Substitutions in a nanobody against an acyl carrier protein

The target is an acyl carrier protein from Alphaproteobacteria.

Target sequence: MAIWDQLTAVLRTQFKDGALPVTVETTASDVPGWDSLAHIRFILAVEKGFGIKFRTAEISSFDNLGDLAAMIAQKLQ

Starting nanobody and first parent sequence, numbered sequentially: QVQLQESGGGLVQAGGSLRLSCAASGGTFSNNRMGWFRQAPGKEREFVAASLFSLGITYYADSVRGRFTISRDNAKNTVYLEMNSLKPEDTAVYYCAAPDPHKFALKREESYAFWGQGTQVTVSS

In silico complex, binder last:
């Protein structure tokens, strides 16, 4: 719950849409403006918001926000 | 070595229910992230359901959503797939699987490193 709430807040801030509807199955293609550059900016914002660092291989190892939440949880222990 | 074993398959009439079990043994193993896949004769293996249990995150294939439920019994190291309102199209060999610890795309078959032997489910009309 706490990870999900913070993750979705970061997402909505980065894509400038405070009401963006999202679920654990939401992919980049579901979010307007999520191109390669936006992806990099979003990952950096997640790292800053949670105080974590992703490996390069991890950045490409998820398909949706639920998978990303799992990655965040693993980094936080 | 981690070993996964499915059980609970069988023959059931359309509209019926079955509960599959996936027991893990050997090695150091966590069933916190687990998936179910199925393969019908002549078809590619397809995703059915997966969960990250500690966060309550679950995924279902559209064809089974609302009919199948993935769950876990922490005390027995057992993961379940409860299948209700079964259809002939659900006929397949069902596999449980555990992902590589560093792969997080739970709907992708390629994320899974450990596989059970499979259990046959046959749904008659």
């Amino acid at each position: 719950m706490a990870i999900w709430d913070q993750l979705t807040a970061v997402l909505r801030t980065q894509f400038k849409d405070g009401a963006l509807p999202v679920t654990v199955e939401t992919t980049a293609s579901d979010v307007p403006g999520w191109d390669s550059l936006a992806h990099i900016r979003f990952i950096l914002a997640v790292e800053k918001g949670f105080g974590i660092k992703f490996r390069t291989a991890e950045i490409s190892s998820f398909d949706n926000l639920g998978d990303l939440a799992a990655m965040i949880a693993q980094k936080l222990q | 070595q981690v070993q996964l074993q499915e059980s609970g398959g069988g023959l059931v009439q359309a509209g019926g229910s079955l509960r599959l079990s996936c027991a893990a043994s050997g090695g150091t193993f966590s069933n916190n992230r687990m998936g179910w896949f199925r393969q019908a004769p002549g078809k590619e293996r397809e995703f059915v359901a997966a969960s990250l249990f500690s966060l309550g995150i679950t995924y279902y294939a559209d064809s089974v959503r609302g009919r199948f439920t993935i769950s876990r019994d922490n005390a027995k190291n057992t993961v379940y797939l409860e299948m209700n309102s079964l259809k002939p199209e659900d006929t397949a060999v069902y596999y449980c699987a555990a992902p590589d610890p560093h792969k997080f795309a739970l709907k992708r078959e390629e994320s899974y490193a450990f596989w059970g032997q499979g259990t046959q489910v046959t749904v008659s009309s």

All structures and substitution effects here are inferred from computational predictions, not measured.

1. Problem: What does Tyr59Met do in the nanobody's CDR2? Solution: It is predicted to strengthen binding and becomes the parent sequence. Tyrosine lies against target Val24, Glu25 and Asn64 and hydrogen-bonds to Asn64 and Asp67. Methionine gives up those bonds and Val24, but keeps Glu25 and Asn64 and adds Gly66. Binder Lys107 also settles against target Glu25. A flexible chain's fit may matter more here than the hydrogen bonds.

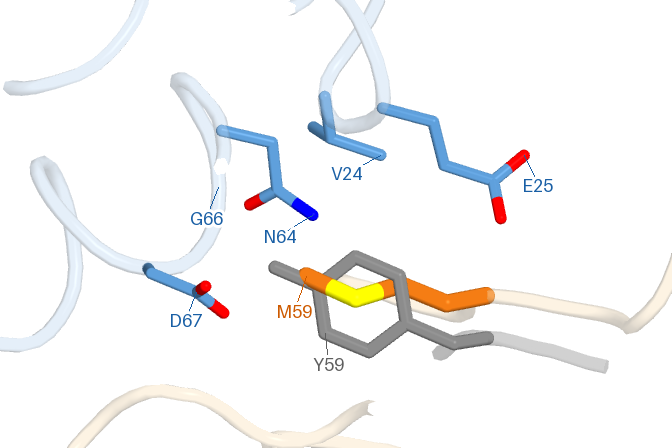
Tyr59Met near target Val24, Glu25, Asn64, Gly66 and Asp67, with the old side chain gray, the new one orange and target residues blue. In every panel, a dashed line is a polar contact in that particular model; a bond that most other predictions lack is treated as absent in the text.

2. Problem: How does Leu55Pro+Phe104Asn+Arg108Met compare with the new parent? Solution: Predicted affinity is far lower, and no reliable complex emerges. In the parent's CDR3, Phe104 covers Ala70, Met71 and Gln74 on a target helix, while Arg108 forms a salt bridge with target Asp63. Asparagine offers little nonpolar surface, methionine has no charge, and proline could distort CDR2. Any of these might be responsible.

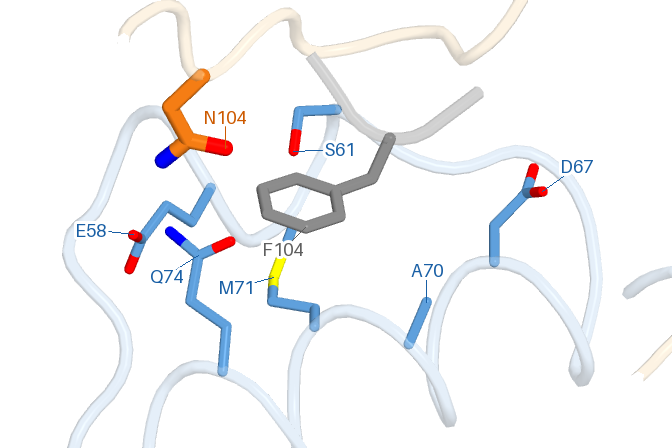
Phe104Asn overlaid on the parent's pose, near target Ala70, Met71 and Gln74.

3. Problem: What follows from Met59Tyr+Ala105Ser? Solution: The pair is predicted to weaken binding. Tyr59 regains its hydrogen bonds, and Ser105 in CDR3 adds bonds to target Asp63 and the Ser61 backbone, both of which alanine only grazes. However, the binder loses backbone hydrogen bonds from Tyr60 to target Glu25 and from Leu106 to target Asp67, along with Lys107's packing on Glu25. New polar contacts can apparently come at the expense of existing ones.

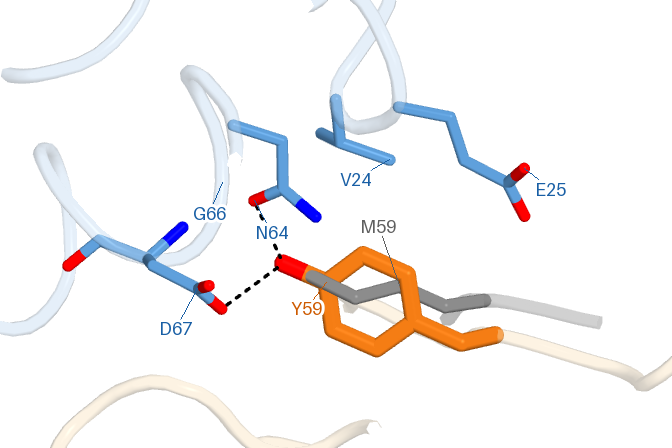
Met59Tyr near target Val24, Glu25, Asn64, Gly66 and Asp67.

4. Problem: How does Ile57Tyr fare in CDR2? Solution: This variant is a poorer predicted binder. Isoleucine rests on target Val24 and Gly66, and the larger ring retains both while reaching Trp4 and Ala69. The broader contact does not explain the decline.

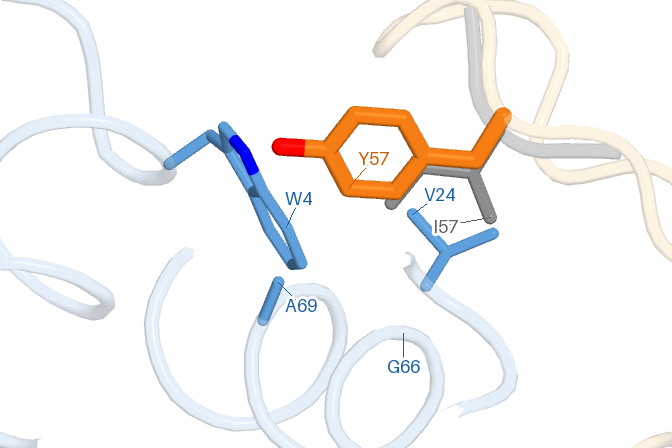
Ile57Tyr near target Trp4, Val24, Gly66 and Ala69.

5. Problem: What happens with Ala105Asn+Leu106Asn+Arg108Ile in CDR3? Solution: The combination is predicted to be strongly deleterious, leaving the binding geometry uncertain. Isoleucine cannot replace arginine's salt bridge to target Asp63. The two asparagines might also disturb the loop that presents the backbone of binder residue 106 to target Asp67, but the effects cannot be separated.

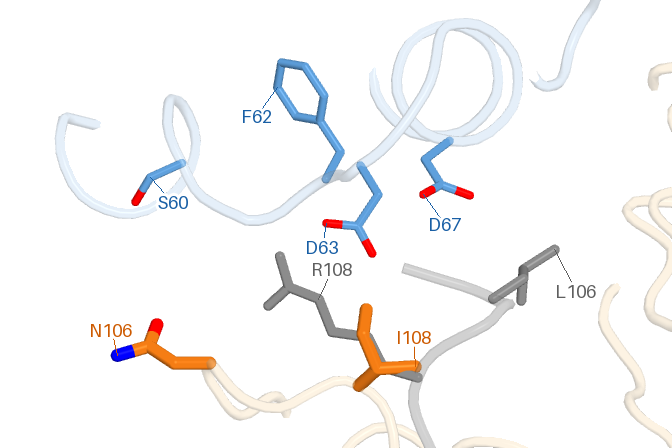
Arg108Ile and Leu106Asn overlaid on the parent's pose, near target Ser60, Phe62, Asp63 and Asp67.

6. Problem: What is the effect of Leu55Gln+Phe104Leu+Leu106Met? Solution: Predicted affinity is lower. Gln55 rests on target Ala73, which leucine only brushes, and binder Ile57 gains target Ala69. Met106 preserves the backbone bond to target Asp67. Leu104 keeps target Met71 and Gln74 but loses Ala70, so reduced coverage of the helix is a plausible cause, though not an isolated one.

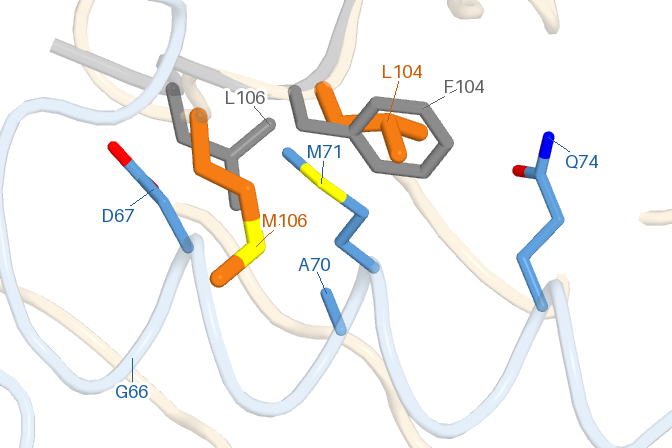
Phe104Leu and Leu106Met near target Asp67, Ala70, Met71 and Gln74.

7. Problem: Where does Leu55Met+Thr58His+Ala113Glu lead? Solution: It is computed to be favorable and becomes the parent sequence. In CDR2, Met55 packs against target Ala69 and Ala73, small nonpolar helix residues that leucine hardly reaches. His58, like threonine, only skims target Val24 and Glu25, and position 113 in CDR3 makes no consistent contact in either form. Binder Arg108 gains a hydrogen bond to the target Ser60 backbone. Methionine's reach is an attractive explanation, but credit belongs to the set.

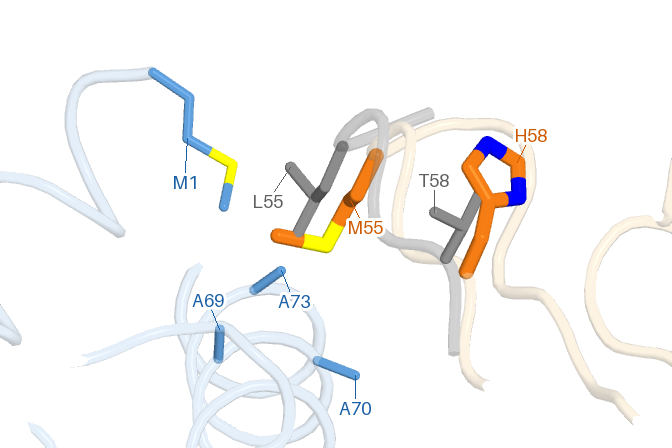
Leu55Met and Thr58His, shown with target Met1, Ala69, Ala70 and Ala73.

8. Problem: How does CDR3 respond to Pro101Val+Leu106Ile+Arg108Ala? Solution: The variant is a much poorer predicted binder, with no dependable placement on the target. Alanine can supply neither of arginine's polar links to target Asp63 and Ser60. Pro101 makes only glancing contact with target Gln74, yet replacing it, or branching residue 106 close to its backbone, could also reshape the loop.

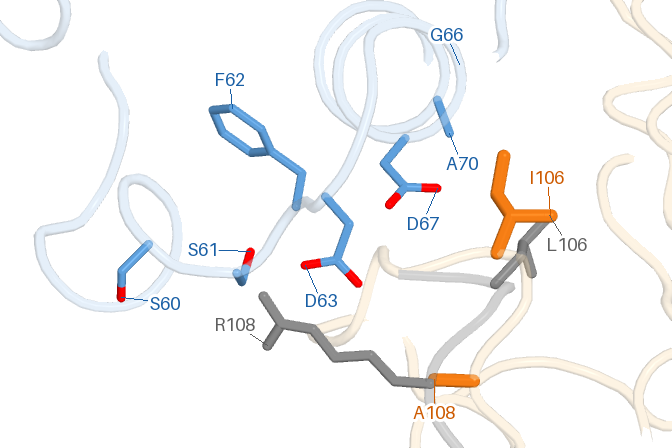
Leu106Ile and Arg108Ala near target Ser60, Asp63 and Asp67.

9. Problem: What does Phe104Pro+Leu106Glu do? Solution: It is predicted to weaken binding severely, and the complex is not confidently modelled. Proline removes the ring that covers target Ala70, Met71 and Gln74, and restricts the backbone. Glutamate brings a negative charge to a position next to target Asp67. Lost packing and repulsion are both plausible.

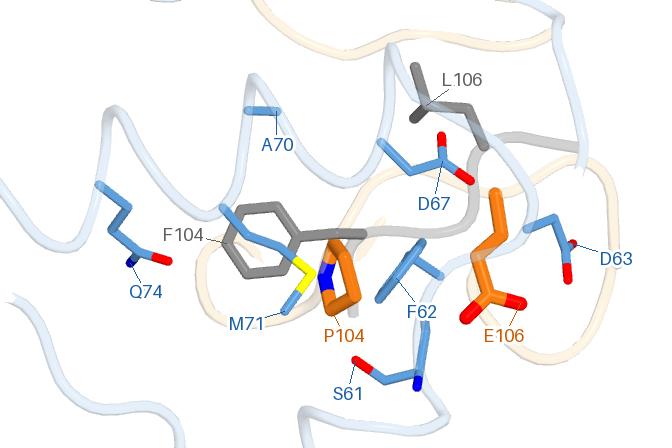
Phe104Pro and Leu106Glu overlaid on the parent's pose, near target Asp67, Ala70, Met71 and Gln74.

10. Problem: What about Phe104Tyr alone? Solution: It is predicted to be neutral, so the parent keeps phenylalanine. Both rings contact target Ala70, Met71 and Gln74. The aromatic surface appears to do the work, with no evident benefit from the added hydroxyl.

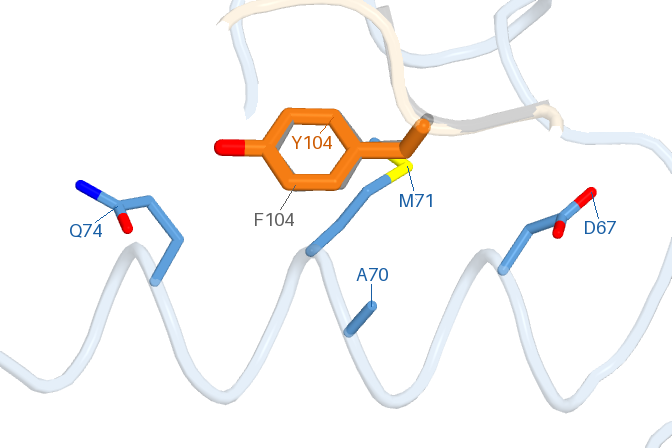
Phe104Tyr near target Asp67, Ala70, Met71 and Gln74.

11. Problem: What results from Ala105Leu? Solution: This substitution is computed to be highly unfavorable and yields no credible pose. Alanine sits in light contact with target Ser61, Phe62, Asp63 and Asp67. That may reflect a tight, largely polar space, able to hold the serine of variant 3 but not leucine.

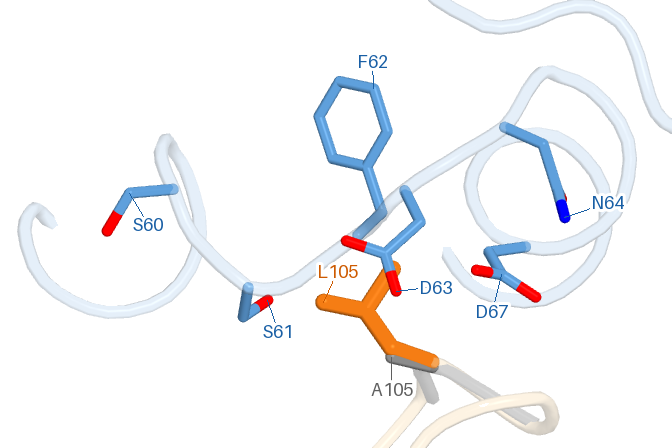
Ala105Leu overlaid on the parent's pose, near target Ser61, Phe62, Asp63 and Asp67.

12. Problem: How does Lys107Ser affect the interaction? Solution: Predicted affinity is much lower, and the docking becomes uncertain. In the parent, this CDR3 lysine both lies against target Glu25 and forms a salt bridge with it. Serine is short and uncharged, so this single change suggests that the acidic loop residue needs a long, positive partner.

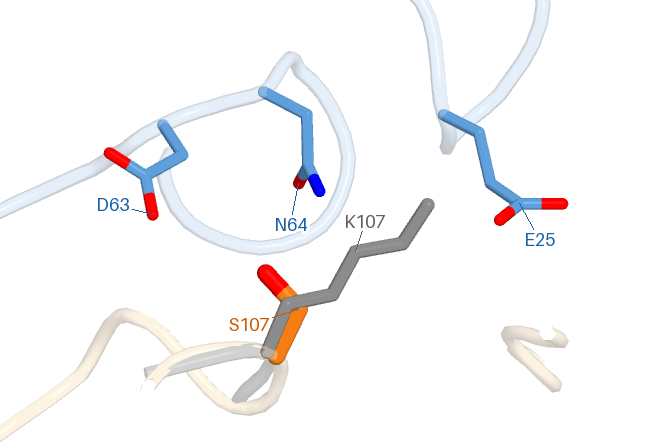
Lys107Ser overlaid on the parent's pose, near target Glu25, Asp63 and Asn64.

13. Problem: How does Met59Leu compare with its parent? Solution: It is predicted to be strongly deleterious. Leucine keeps target Glu25 and Asn64 but trades Gly66 for Val24, and binder Lys107 no longer packs on Glu25. That packing is also missing with tyrosine at 59, suggesting that unbranched methionine accommodates the lysine better than either alternative.

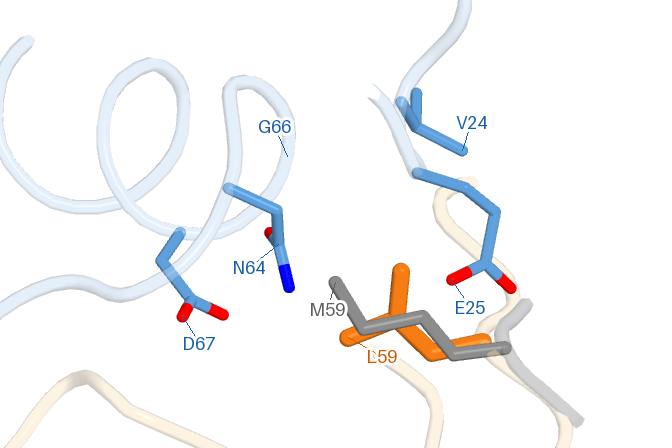
Met59Leu near target Val24, Glu25, Asn64, Gly66 and Asp67.

14. Problem: What happens with Leu52Asp+Ile57Tyr in CDR2? Solution: The pair is predicted to strengthen binding and becomes the parent sequence. Asp52 largely gives up leucine's contact with target Ala70. Tyr57 adds target Ala69 to Val24 and Gly66, this time without Trp4. Since tyrosine alone is unfavorable in variant 4, its value seems to depend on its surroundings. The smaller residue at 52 may let the ring settle differently, although the substitutions from variant 7 are also present now.

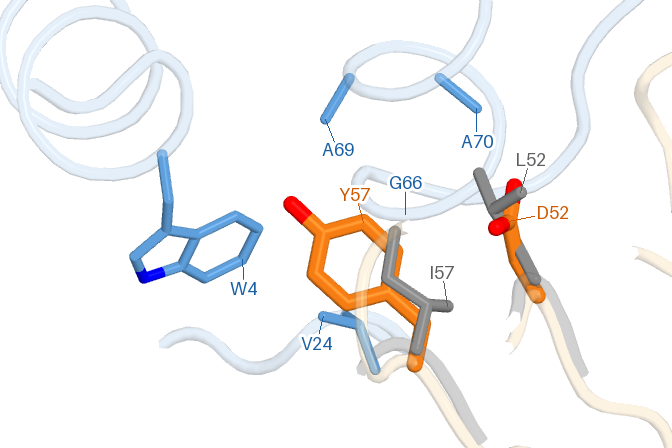
Ile57Tyr and Leu52Asp near target Trp4, Val24, Gly66, Ala69 and Ala70.

15. Problem: What does Asp52Met do to this parent? Solution: It makes a far poorer predicted binder. Methionine restores packing on target Ala70, but binder Arg108 loses its hydrogen bond to the target Ser60 backbone. Extra bulk at 52 may be hard to accommodate alongside Tyr57, which would also fit the result with Leu52 in variant 4.

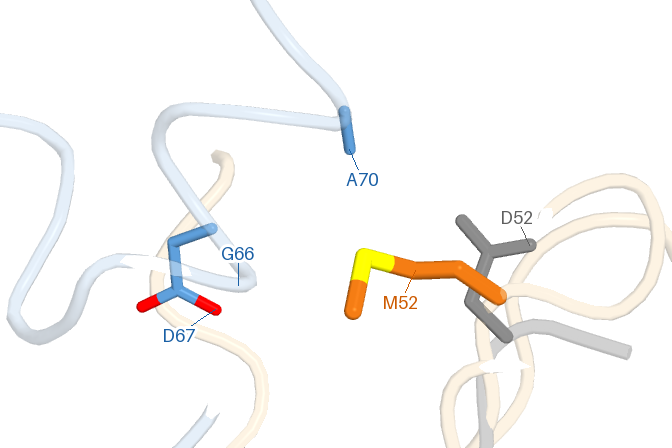
Asp52Met near target Gly66, Asp67 and Ala70.

16. Problem: How does Tyr57Lys+Leu106Asn+Arg108Asn fare? Solution: The set is computed to be very unfavorable, with no well-defined complex. Lysine replaces the ring over target Val24, Gly66 and Ala69 with a charged chain. Asn108 cannot form a salt bridge to target Asp63, and Asn106 may unsettle the backbone bond to target Asp67. No single cause can be assigned.

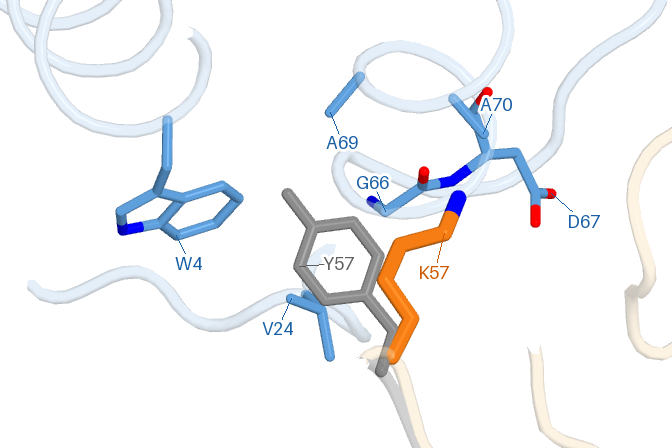
Tyr57Lys overlaid on the parent's pose, near target Val24, Gly66 and Ala69.

17. Problem: What is the effect of Tyr57Ser? Solution: It is predicted to weaken binding greatly, and no trustworthy pose is found. Serine retains a hydroxyl but probably cannot span target Val24, Gly66 and Ala69. This points to tyrosine's nonpolar bulk as its useful feature.

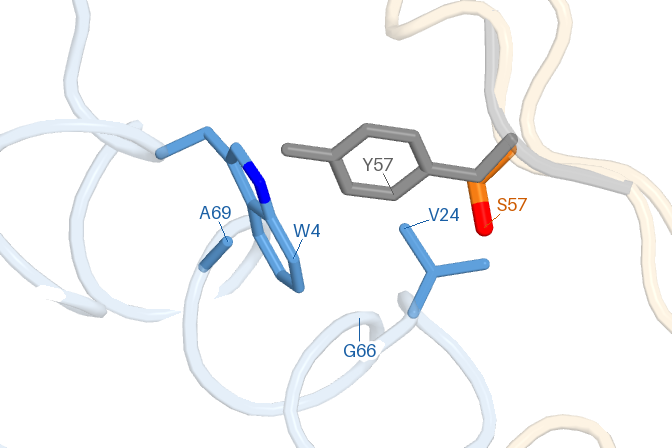
Tyr57Ser overlaid on the parent's pose, near target Trp4, Val24, Gly66 and Ala69.

18. Problem: What follows from Tyr57Asp? Solution: Predicted affinity is far lower, again without a reliable complex. Aspartate removes the ring and brings a charge to the nonpolar patch around target Val24 and Ala69, close to acidic Glu25 and Asp67. Since neutral serine also fares badly, lost coverage may be explanation enough.

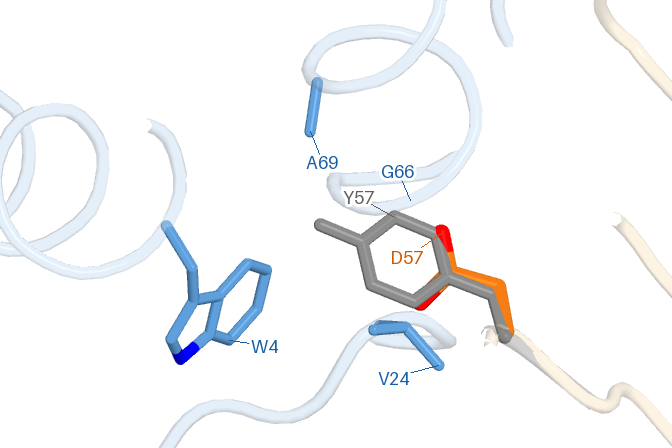
Tyr57Asp overlaid on the parent's pose, near target Trp4, Val24, Gly66 and Ala69.

The best design is variant 14, which carries Leu52Asp+Leu55Met+Ile57Tyr+Thr58His+Tyr59Met+Ala113Glu. It is a far better predicted binder than the starting nanobody, and its interface is modelled with confidence.

Final sequence: QVQLQESGGGLVQAGGSLRLSCAASGGTFSNNRMGWFRQAPGKEREFVAASDFSMGYHMYADSVRGRFTISRDNAKNTVYLEMNSLKPEDTAVYYCAAPDPHKFALKREESYEFWGQGTQVTVSS

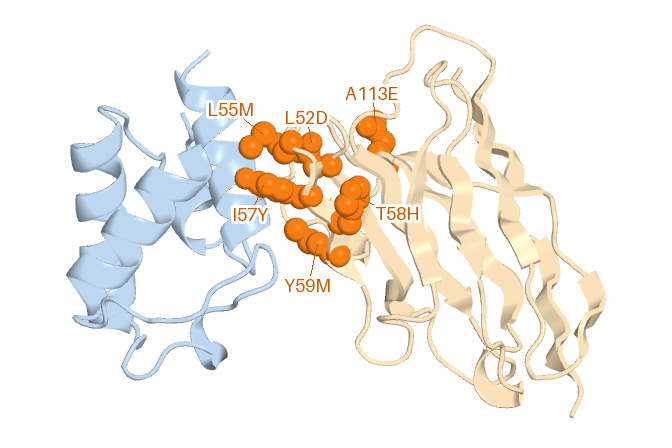
The final complex, with the target pale blue, the binder pale orange and side chains that differ from the start shown as orange spheres.

For this target, the predictions favor nonpolar coverage of the helix from Gly66 to Gln74. On the binder, that means phenylalanine or tyrosine at 104 over target Ala70, Met71 and Gln74, and tyrosine at 57, accompanied by Asp52, over target Val24, Gly66 and Ala69. Methionine is the preferred residue at 59, against target Glu25, Asn64 and Gly66. Met55 covers target Ala69, Ala70 and Ala73, though its benefit is not isolated.

The predictions also favor long, positive side chains facing the target's acidic loops: binder Lys107 and framework Arg65 at Glu25, and binder Arg108 at Asp63. The evidence is most direct for Lys107, since Arg108 changes only in combinations and Arg65 is never varied. Backbone hydrogen bonds from binder Tyr60 to target Glu25 and from binder Leu106 to target Asp67 appear worth preserving. The changes to avoid in the binder are loss of those positive charges, a bulky residue at 105, a small polar residue at 57, leucine at 59, and methionine at 52 alongside Tyr57.